Researcher: The target is UPF0213 protein FHW74_001338 from Gammaproteobacteria: MNCWFLYLIRTADNRLYTGVTTDTARRLLQHQTGKGARALRGKGALTLVFAQQVGERSQALRIEYRIKQLPKREKERLVAGEIALADLFPDLPAPAIRND

The starting nanobody, numbered sequentially, is: QVQLQESGGGLVQPGGSLRLSCAASGFTFSNYRMSWVRQAPEKGLEWVSTILPDGSYIYYKDSVKGRFTVSRDNAKNTLYLQMNSLKPEDAAQYYCARIAAEPSPWGRSPFDLRGQGTQVTVSS

Predicted complex (target, then binder):
């Protein structure tokens, strides 16, 4: 059973990295220790600034692809809580609701 | 008990200033992103500003940039909103809101705690 999350990481030089994972804490640690994305190596302190449940893997990959293409300004609106991720994808089906 | 309590609202003239406070208790305040949101008659809940847990980054709605300043004092578990150059359109019930630490379900509000609010009235 895999619940996937879309997440954003802020680098020390104030850039936002988009990813998906089943475990945001573990993925952040992988990035911090140099075992994650090459784009994040050597970028100083990394902060998880956004995470959202997005359902199954295939939906997570679709969302990741589209979010990576957004301007930083739009990604910052997500981080701020100004807009919900679902507001950017009105045509996507709702993911399964977790009972817990 | 986990709670947020807003204060500092009141009646001001256009161009006036108010400072709102939000006292947090019952949770580790410094772990959370915090927001100010507001609700005016005939409008839904409107996001105003968000500040990161350590205060390192602050977001503002475009219409309040340059007039409103958010700050937090993590040692005192308090969130502040300084409002200057107030306009009639800023009149609303203002709420302090906590953004959930856990990822929210799809389509759900990111806010998992909100206070009772404090009223800001702007009249000529």
């Amino acid at each position: 059973m895999n619940c996937w999350f879309l997440y954003l990481i802020r680098t020390a030089d104030n850039r936002l990295y988009t990813g998906v994972t089943t475990d945001t804490a573990r993925r952040l640690l992988q990035h911090q220790t140099g075992k994650g994305a090459r784009a994040l190596r050597g970028k100083g302190a990394l902060t998880l600034v956004f995470a959202q449940q997005v359902g199954e893997r295939s939906q997570a990959l679709r969302i990741e692809y589209r979010i990576k293409q957004l301007p930083k300004r739009e990604k910052e609106r997500l981080v701020a809580g100004e807009i919900a991720l679902a507001d950017l994808f009105p045509d996507l089906p709702a993911p399964a609701i977790r009972n817990d | 008990q986990v709670q947020l309590q807003e204060s500092g609202g009141g009646l001001v003239q256009p161009g006036g200033s108010l400072r709102l406070s939000c006292a947090a208790s019952g949770f580790t305040f410094s772990n959370y992103r915090m927001s100010w949101v507001r609700q005016a008659p005939e409008k839904g809940l409107e996001w105003v500003s968000t500040i990161l847990p350590d205060g390192s980054y602050i977001y503002y709605k475009d219409s309040v940039k340059g007039r409103f300043t958010v700050s937090r004092d993590n040692a005192k578990n308090t969130l502040y909103l300084q409002m200057n150059s107030l306009k009639p359109e800023d009149a609303a019930q203002y709420y302090c809101a906590r953004i959930a630490a856990e990822p929210s379900p799809w389509g759900r509000s990111p806010f998992d705690l909100r206070g009772q609010g404090t009223q800001v009235t702007v009249s000529s």

All structures and binding effects here are computed predictions, not measurements.

The first step is W106S. In CDR3, binder W106 rests against target V54, I63, L85, A86, F89, A94 and P95. Is the mutation deleterious?

Modeller: Yes, predicted binding falls. Serine only grazes target P93, A94 and P95, and the binder shifts, bringing its P105 against target Q53. This hydrophobic patch probably needs a large side chain.

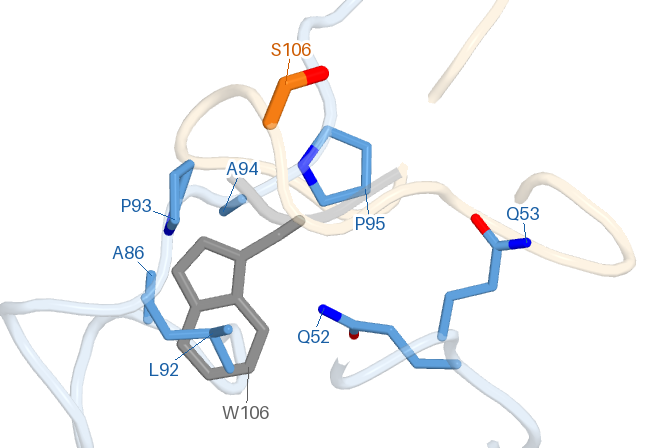
W106S near target P93, A94 and P95, with the old side chain gray, the new one orange and target residues blue. These views use one predicted model apiece and draw its polar contacts as dashes; the text follows the consensus of the predictions, so the two can differ.

Researcher: Imagine changing only L52M in CDR2, where leucine has no consistent target contact. How does affinity compare?

Modeller: Predicted affinity is higher, so this becomes the baseline. Methionine lies against target V79, which its longer, flexible chain may reach more easily.

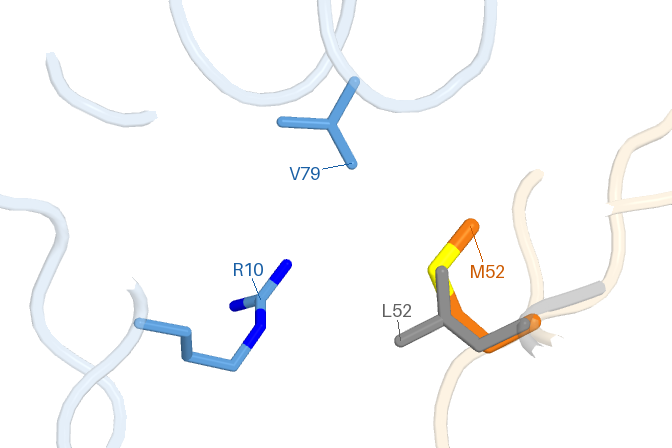
L52M with target R10 and V79.

Researcher: In CDR1, binder R33 hydrogen-bonds to the backbone of target V49 and V79. Characterise the outcome of R33Y.

Modeller: Predicted binding is greatly impaired, and no reliable complex emerges. A rigid ring may fit poorly against that backbone.

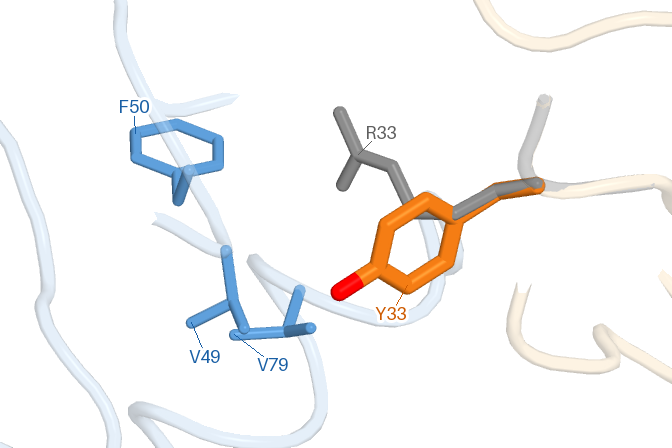
R33Y overlaid on the earlier pose, with target V49, F50 and V79.

Researcher: With M52 in the binder, would W106S, removing the ring from the target's hydrophobic patch, improve our hit?

Modeller: No, it is a predicted setback. Serine just brushes target A94, and binder S104 and P105 lose their backbone hydrogen bonds to target Q52. Tryptophan may also steady its loop.

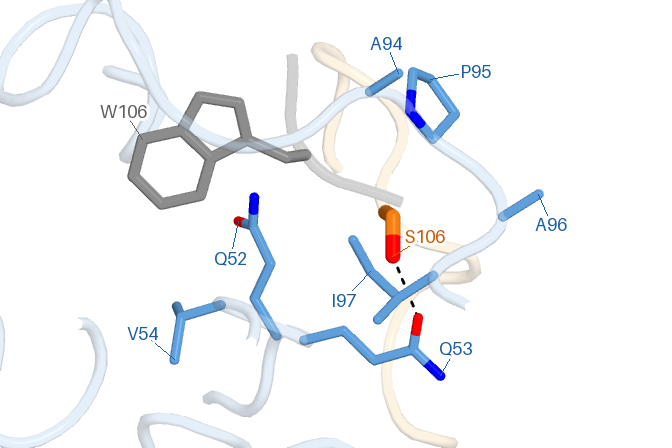
W106S with target Q52, V54, A94 and P95.

Researcher: Binder S35 grazes target A80, binder Y57 contacts target R10 and hydrogen-bonds to N14, and binder P103 sits against target F5, A51 and Q52. How do S35K, Y57F and P103A look together?

Modeller: Very poor; modelled binding deteriorates sharply. Without a dependable pose, the blame cannot be divided among them.

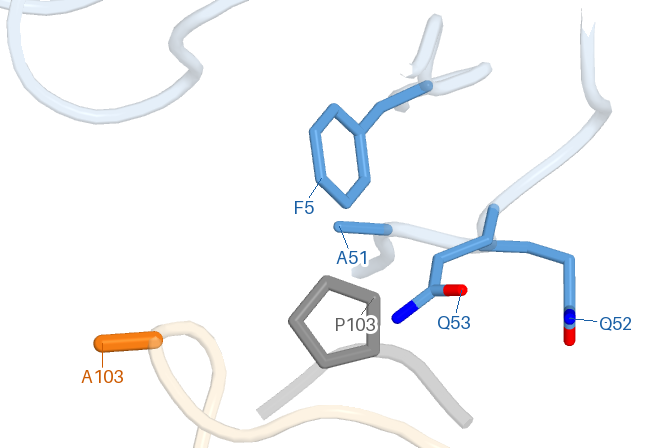
P103A overlaid on the earlier pose, with target F5, A51 and Q52.

Researcher: S35R, P103R and P110S change two of those positions, plus a CDR3 proline skimming target G81. Should they go into affinity maturation?

Modeller: No; they are predicted to undermine binding severely, leaving the binder's placement uncertain. The arginines could crowd the interface, though neither is tested alone.

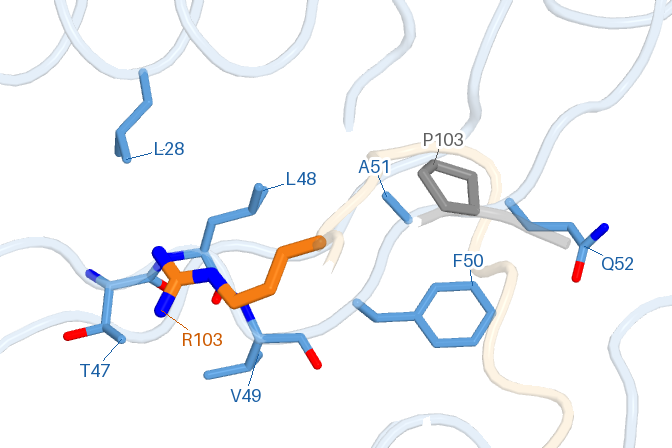
P103R overlaid on the earlier pose, with target V49, F50, A51 and Q52.

Researcher: Next come R33Q, P103G and S104T. The arginine bonds to target V49 and V79, the proline meets target F5, A51 and Q52, and the serine hydrogen-bonds to target Q52. Is this combination deleterious?

Modeller: No, it is predicted to be advantageous, and all three join the baseline. Binder Q33 lightly touches target V49 and V79, as binder G103 does target A51 to Q53. Binder T104 makes backbone hydrogen bonds with target Q52 and Q53. A more flexible loop may pair better with that strand, but the credit belongs to the set.

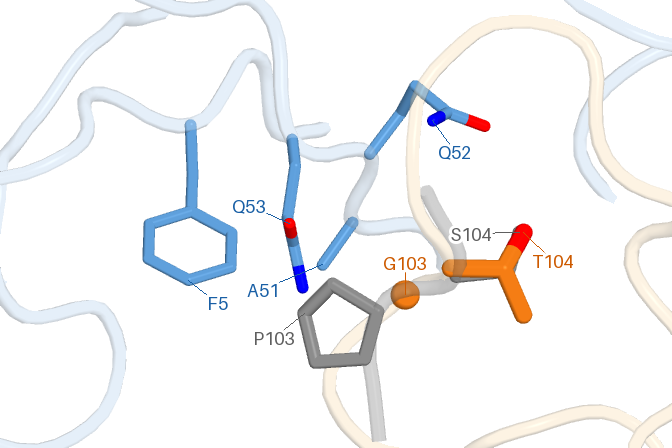
P103G and S104T with target F5, A51, Q52 and Q53.

Researcher: In CDR2, binder Y59 hydrogen-bonds to target R10 and E76 and leans on E76 and A80. How would affinity compare with only Y59K changed?

Modeller: Expected affinity is much lower. Lysine contacts target E76, R77 and A80 and forms a salt bridge with E82, but the tyrosine's hydrogen bonds disappear, as does binder Y57's bond to target N14. The charge pair apparently cannot compensate.

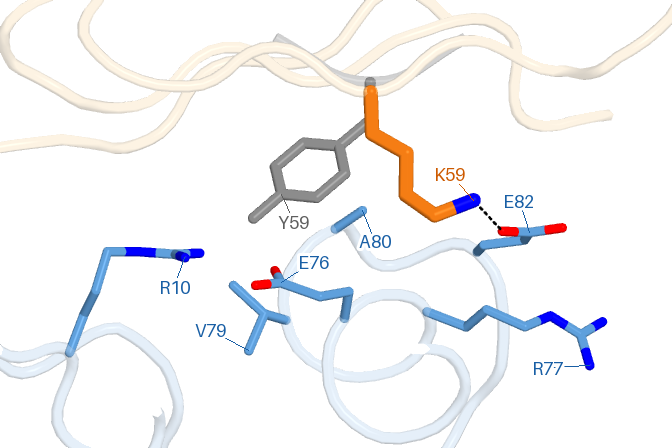
Y59K with target R10, E76, R77, A80 and E82.

Researcher: Characterise Y59S, which puts a small hydroxyl side chain in place of that same tyrosine.

Modeller: Computed binding is heavily impaired, with no trustworthy pose. Serine is probably too short to reach target R10 and E76.

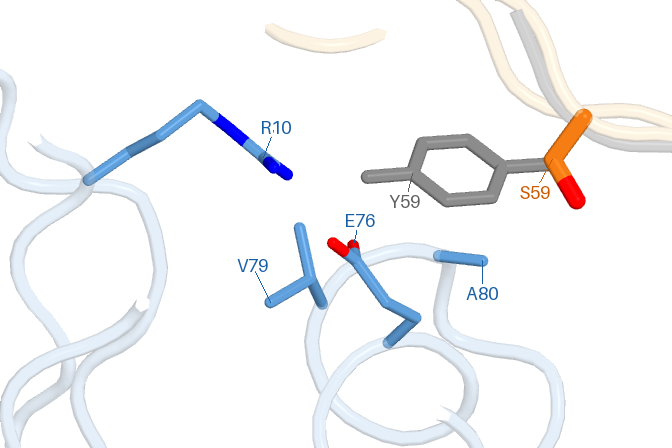
Y59S overlaid on the earlier pose, with target R10, E76 and A80.

Researcher: Binder Q33 brushes target V49 and V79, binder Y57 engages target R10 and N14, and binder T104 bonds to target Q52 and Q53. Would Q33F, Y57A and T104D improve our hit?

Modeller: No, they are a major predicted setback, with no clear binding mode. A ring at binder position 33 recalls R33Y, but any of the three could contribute.

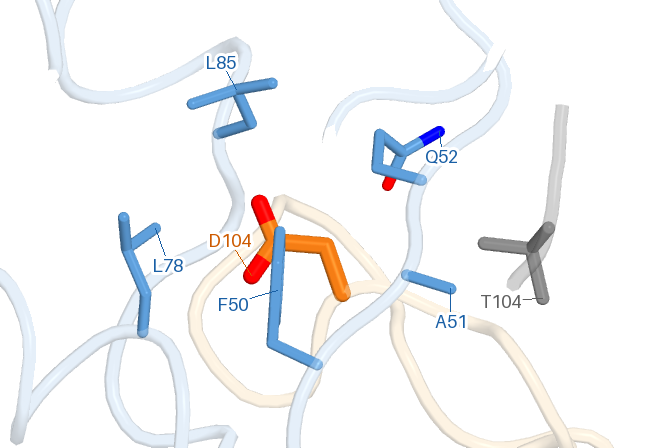
T104D overlaid on the earlier pose, with target F50, A51 and Q52.

Researcher: How does S35W look, given that this CDR1 serine hardly meets target A80?

Modeller: Very poor; predicted binding drops steeply and no convincing complex forms. There may be room here only for a small residue, which would also fit the lysine and arginine combinations.

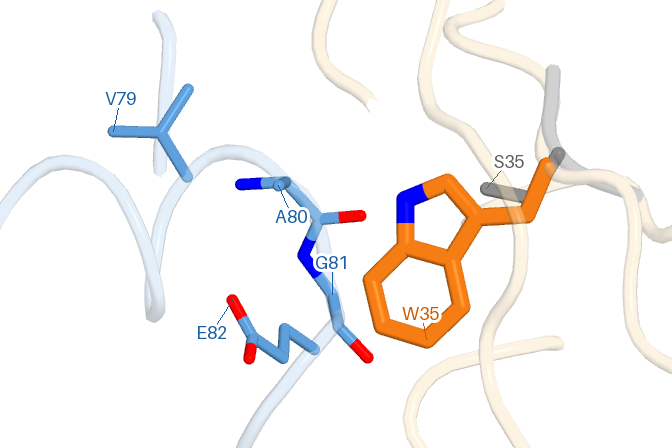
S35W overlaid on the earlier pose, with target V79 to E82.

Researcher: Binder G103 only skims target A51, Q52 and Q53. Should G103A go into affinity maturation?

Modeller: No; it seems to weaken binding in the prediction. Alanine nestles against target F5, A51 and Q52, but binder T104 loses its backbone hydrogen bond to target Q52. The added packing may not repay that loss.

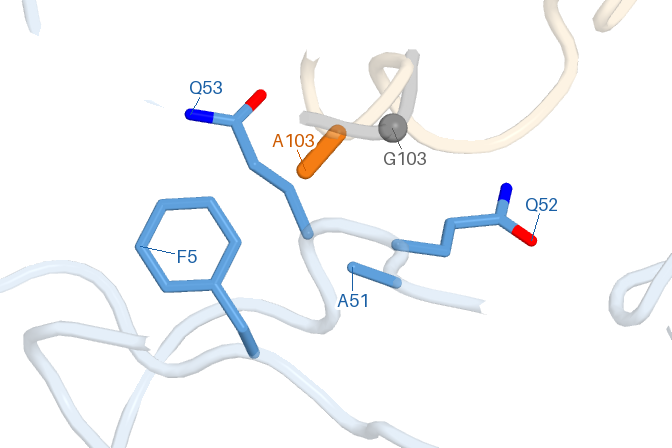
G103A with target F5, A51, Q52 and Q53.

Researcher: Binder M52 rests on target V79. Is M52E deleterious?

Modeller: Yes, strongly so in the prediction, which cannot place the binder reliably. Burying a charge against valine is probably costly.

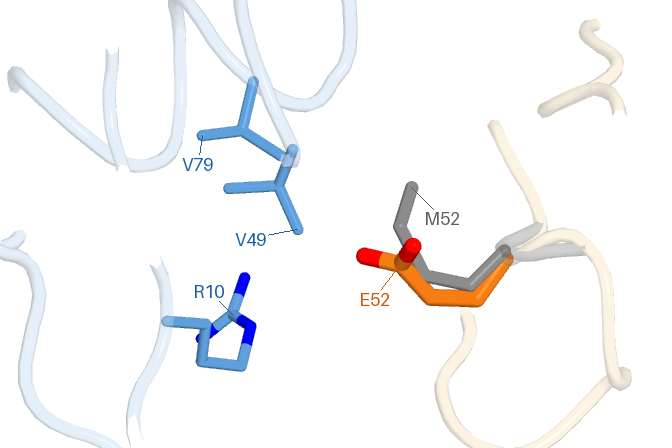
M52E overlaid on the earlier pose, with target R10, V49 and V79.

Researcher: In CDR3, binder E102 makes glancing contact with target F5, T24 and A51. How would affinity compare with E102L alone?

Modeller: Modelled affinity is higher, and the mutation enters the baseline. Leucine settles against target T24, whose methyl group may suit a nonpolar neighbour better than a carboxylate.

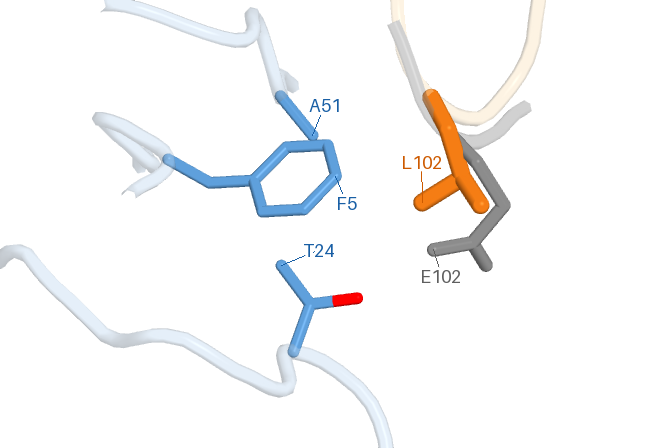
E102L with target F5, T24 and A51.

Researcher: Binder Y57 meets target R10 and N14, binder W106 covers the hydrophobic patch, now including target L92, and binder F111 grazes target G81. Characterise Y57W, W106I and F111Q together.

Modeller: Predicted binding is severely impaired, with no credible pose. Losing binder W106 is a plausible cause, but this step does not isolate it.

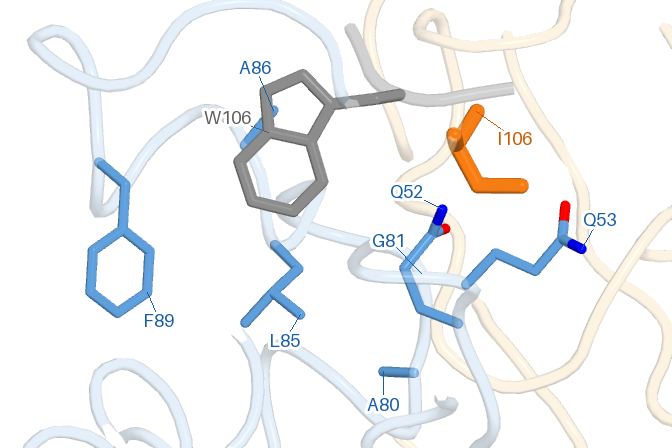
W106I overlaid on the earlier pose, with target L85, A86 and F89.

Researcher: M52L, T104S and W106S replace residues touching the target's V79, Q52 and hydrophobic patch, respectively. Would that swap improve our hit?

Modeller: No, it is a large computed setback. The binder moves, its L52 and S104 hold no lasting contact, and its S106 only brushes target Q52 and P95. Binder Y57 also leaves target R10 and N14. Several supports seem to weaken together.

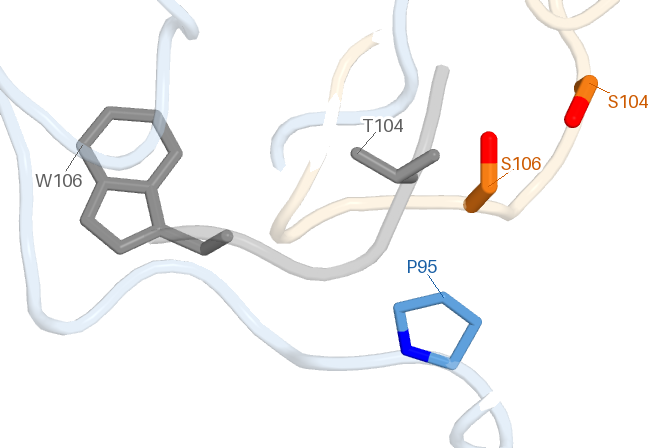
W106S and T104S near target P95, with the old binder overlaid on the new pose.

Researcher: How does Y59I look, replacing the tyrosine bonded to target R10 and E76?

Modeller: Very poor; expected binding deteriorates greatly. Isoleucine keeps only target A80, and the pose changes. Binder T104 gains backbone bonds with target A51 and Q53, but binder M52 leaves target V79, and binder Y57 and G103 lose their bonds to target N14 and A51. Hydrophobic bulk alone seems insufficient here.

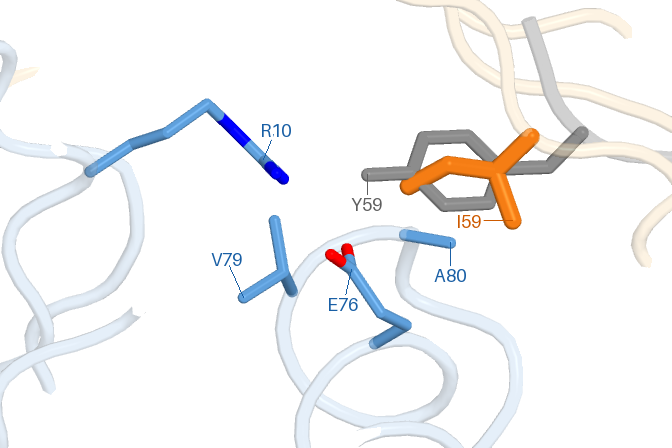
Y59I with target R10, E76, V79 and A80.

Researcher: M52G, L102R and W106M change residues lying on the target's V79, T24 and hydrophobic patch, respectively. Should they go into affinity maturation?

Modeller: No; they are predicted to undermine binding badly. In an altered pose, glycine has no stable partner, arginine makes a backbone hydrogen bond to target T24, and methionine makes one to target Q53 while contacting Q53, V54 and P93. Binder T104 also bonds to target Q53, binder W47 takes over target G81 from binder P110, and binder Y57 loses target N14. The new bonds probably cannot replace the lost hydrophobic packing.

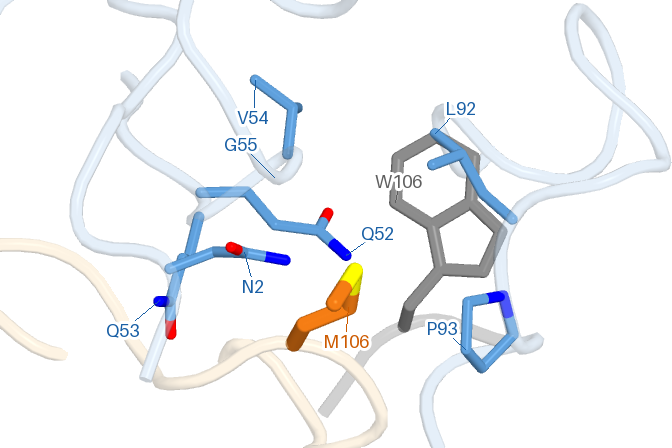
W106M with target Q53, V54 and P93.

Researcher: In this baseline, binder Q33 hydrogen-bonds to the backbone of target V49 and V79, binder Y57 engages target R10 and N14, and binder T104 bonds to target Q52. Are Q33N, Y57I and T104D deleterious together?

Modeller: Yes, predicted binding is far weaker. Asparagine scarcely reaches target V49 and V79, isoleucine keeps only target R10, and aspartate grazes target Q52 and N99. Binder P105 gains target Q53, but binder W106 loses target I63, L85 and F89, suggesting that the disturbance spreads to the hydrophobic patch.

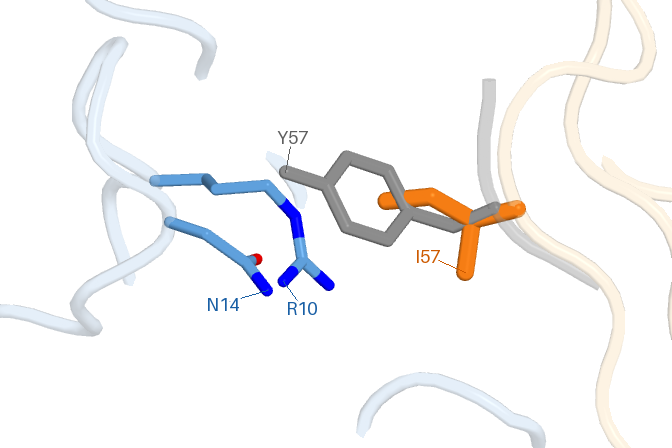
Y57I with target R10 and N14.

Researcher: Which design is best overall?

Modeller: The one carrying R33Q, L52M, E102L, P103G and S104T. It has a confidently modelled interface and is predicted to bind far better than the start: QVQLQESGGGLVQPGGSLRLSCAASGFTFSNYQMSWVRQAPEKGLEWVSTIMPDGSYIYYKDSVKGRFTVSRDNAKNTLYLQMNSLKPEDAAQYYCARIAALGTPWGRSPFDLRGQGTQVTVSS

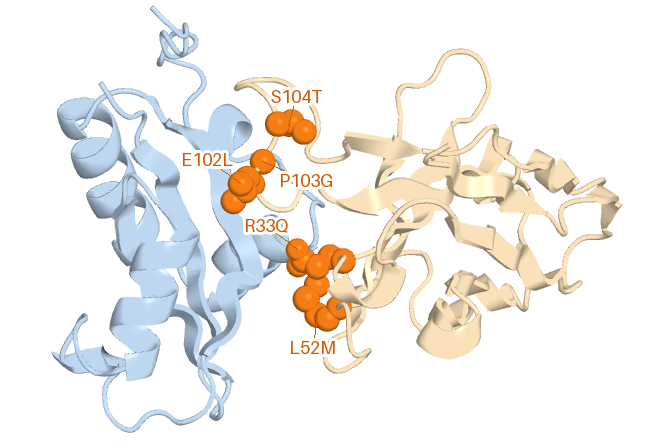
The final complex, with the target pale blue, the binder pale orange and side chains differing from the start as orange spheres.

Researcher: What does this target want from a binder?

Modeller: The predictions favor two aromatic anchors: binder W106 on the hydrophobic patch around target I63, L85 and F89, and binder Y59, hydrogen-bonded to target R10 and E76. Nonpolar M52 and L102 on the binder add packing against target V79 and T24.

They also favor binder Q33, G103 and T104 as a set, hydrogen-bonding to target V49 and V79, A51, and Q52, respectively. Binder Y57 holds target R10 and N14, binder W47 and T50 grip target A80, and binder P110 covers target G81, though none of these four is tested alone.

In the binder, the predictions argue against bulk at 35, an aromatic ring at 33, a negative charge at 52, alanine in place of glycine at 103, and trading either aromatic anchor for a smaller side chain.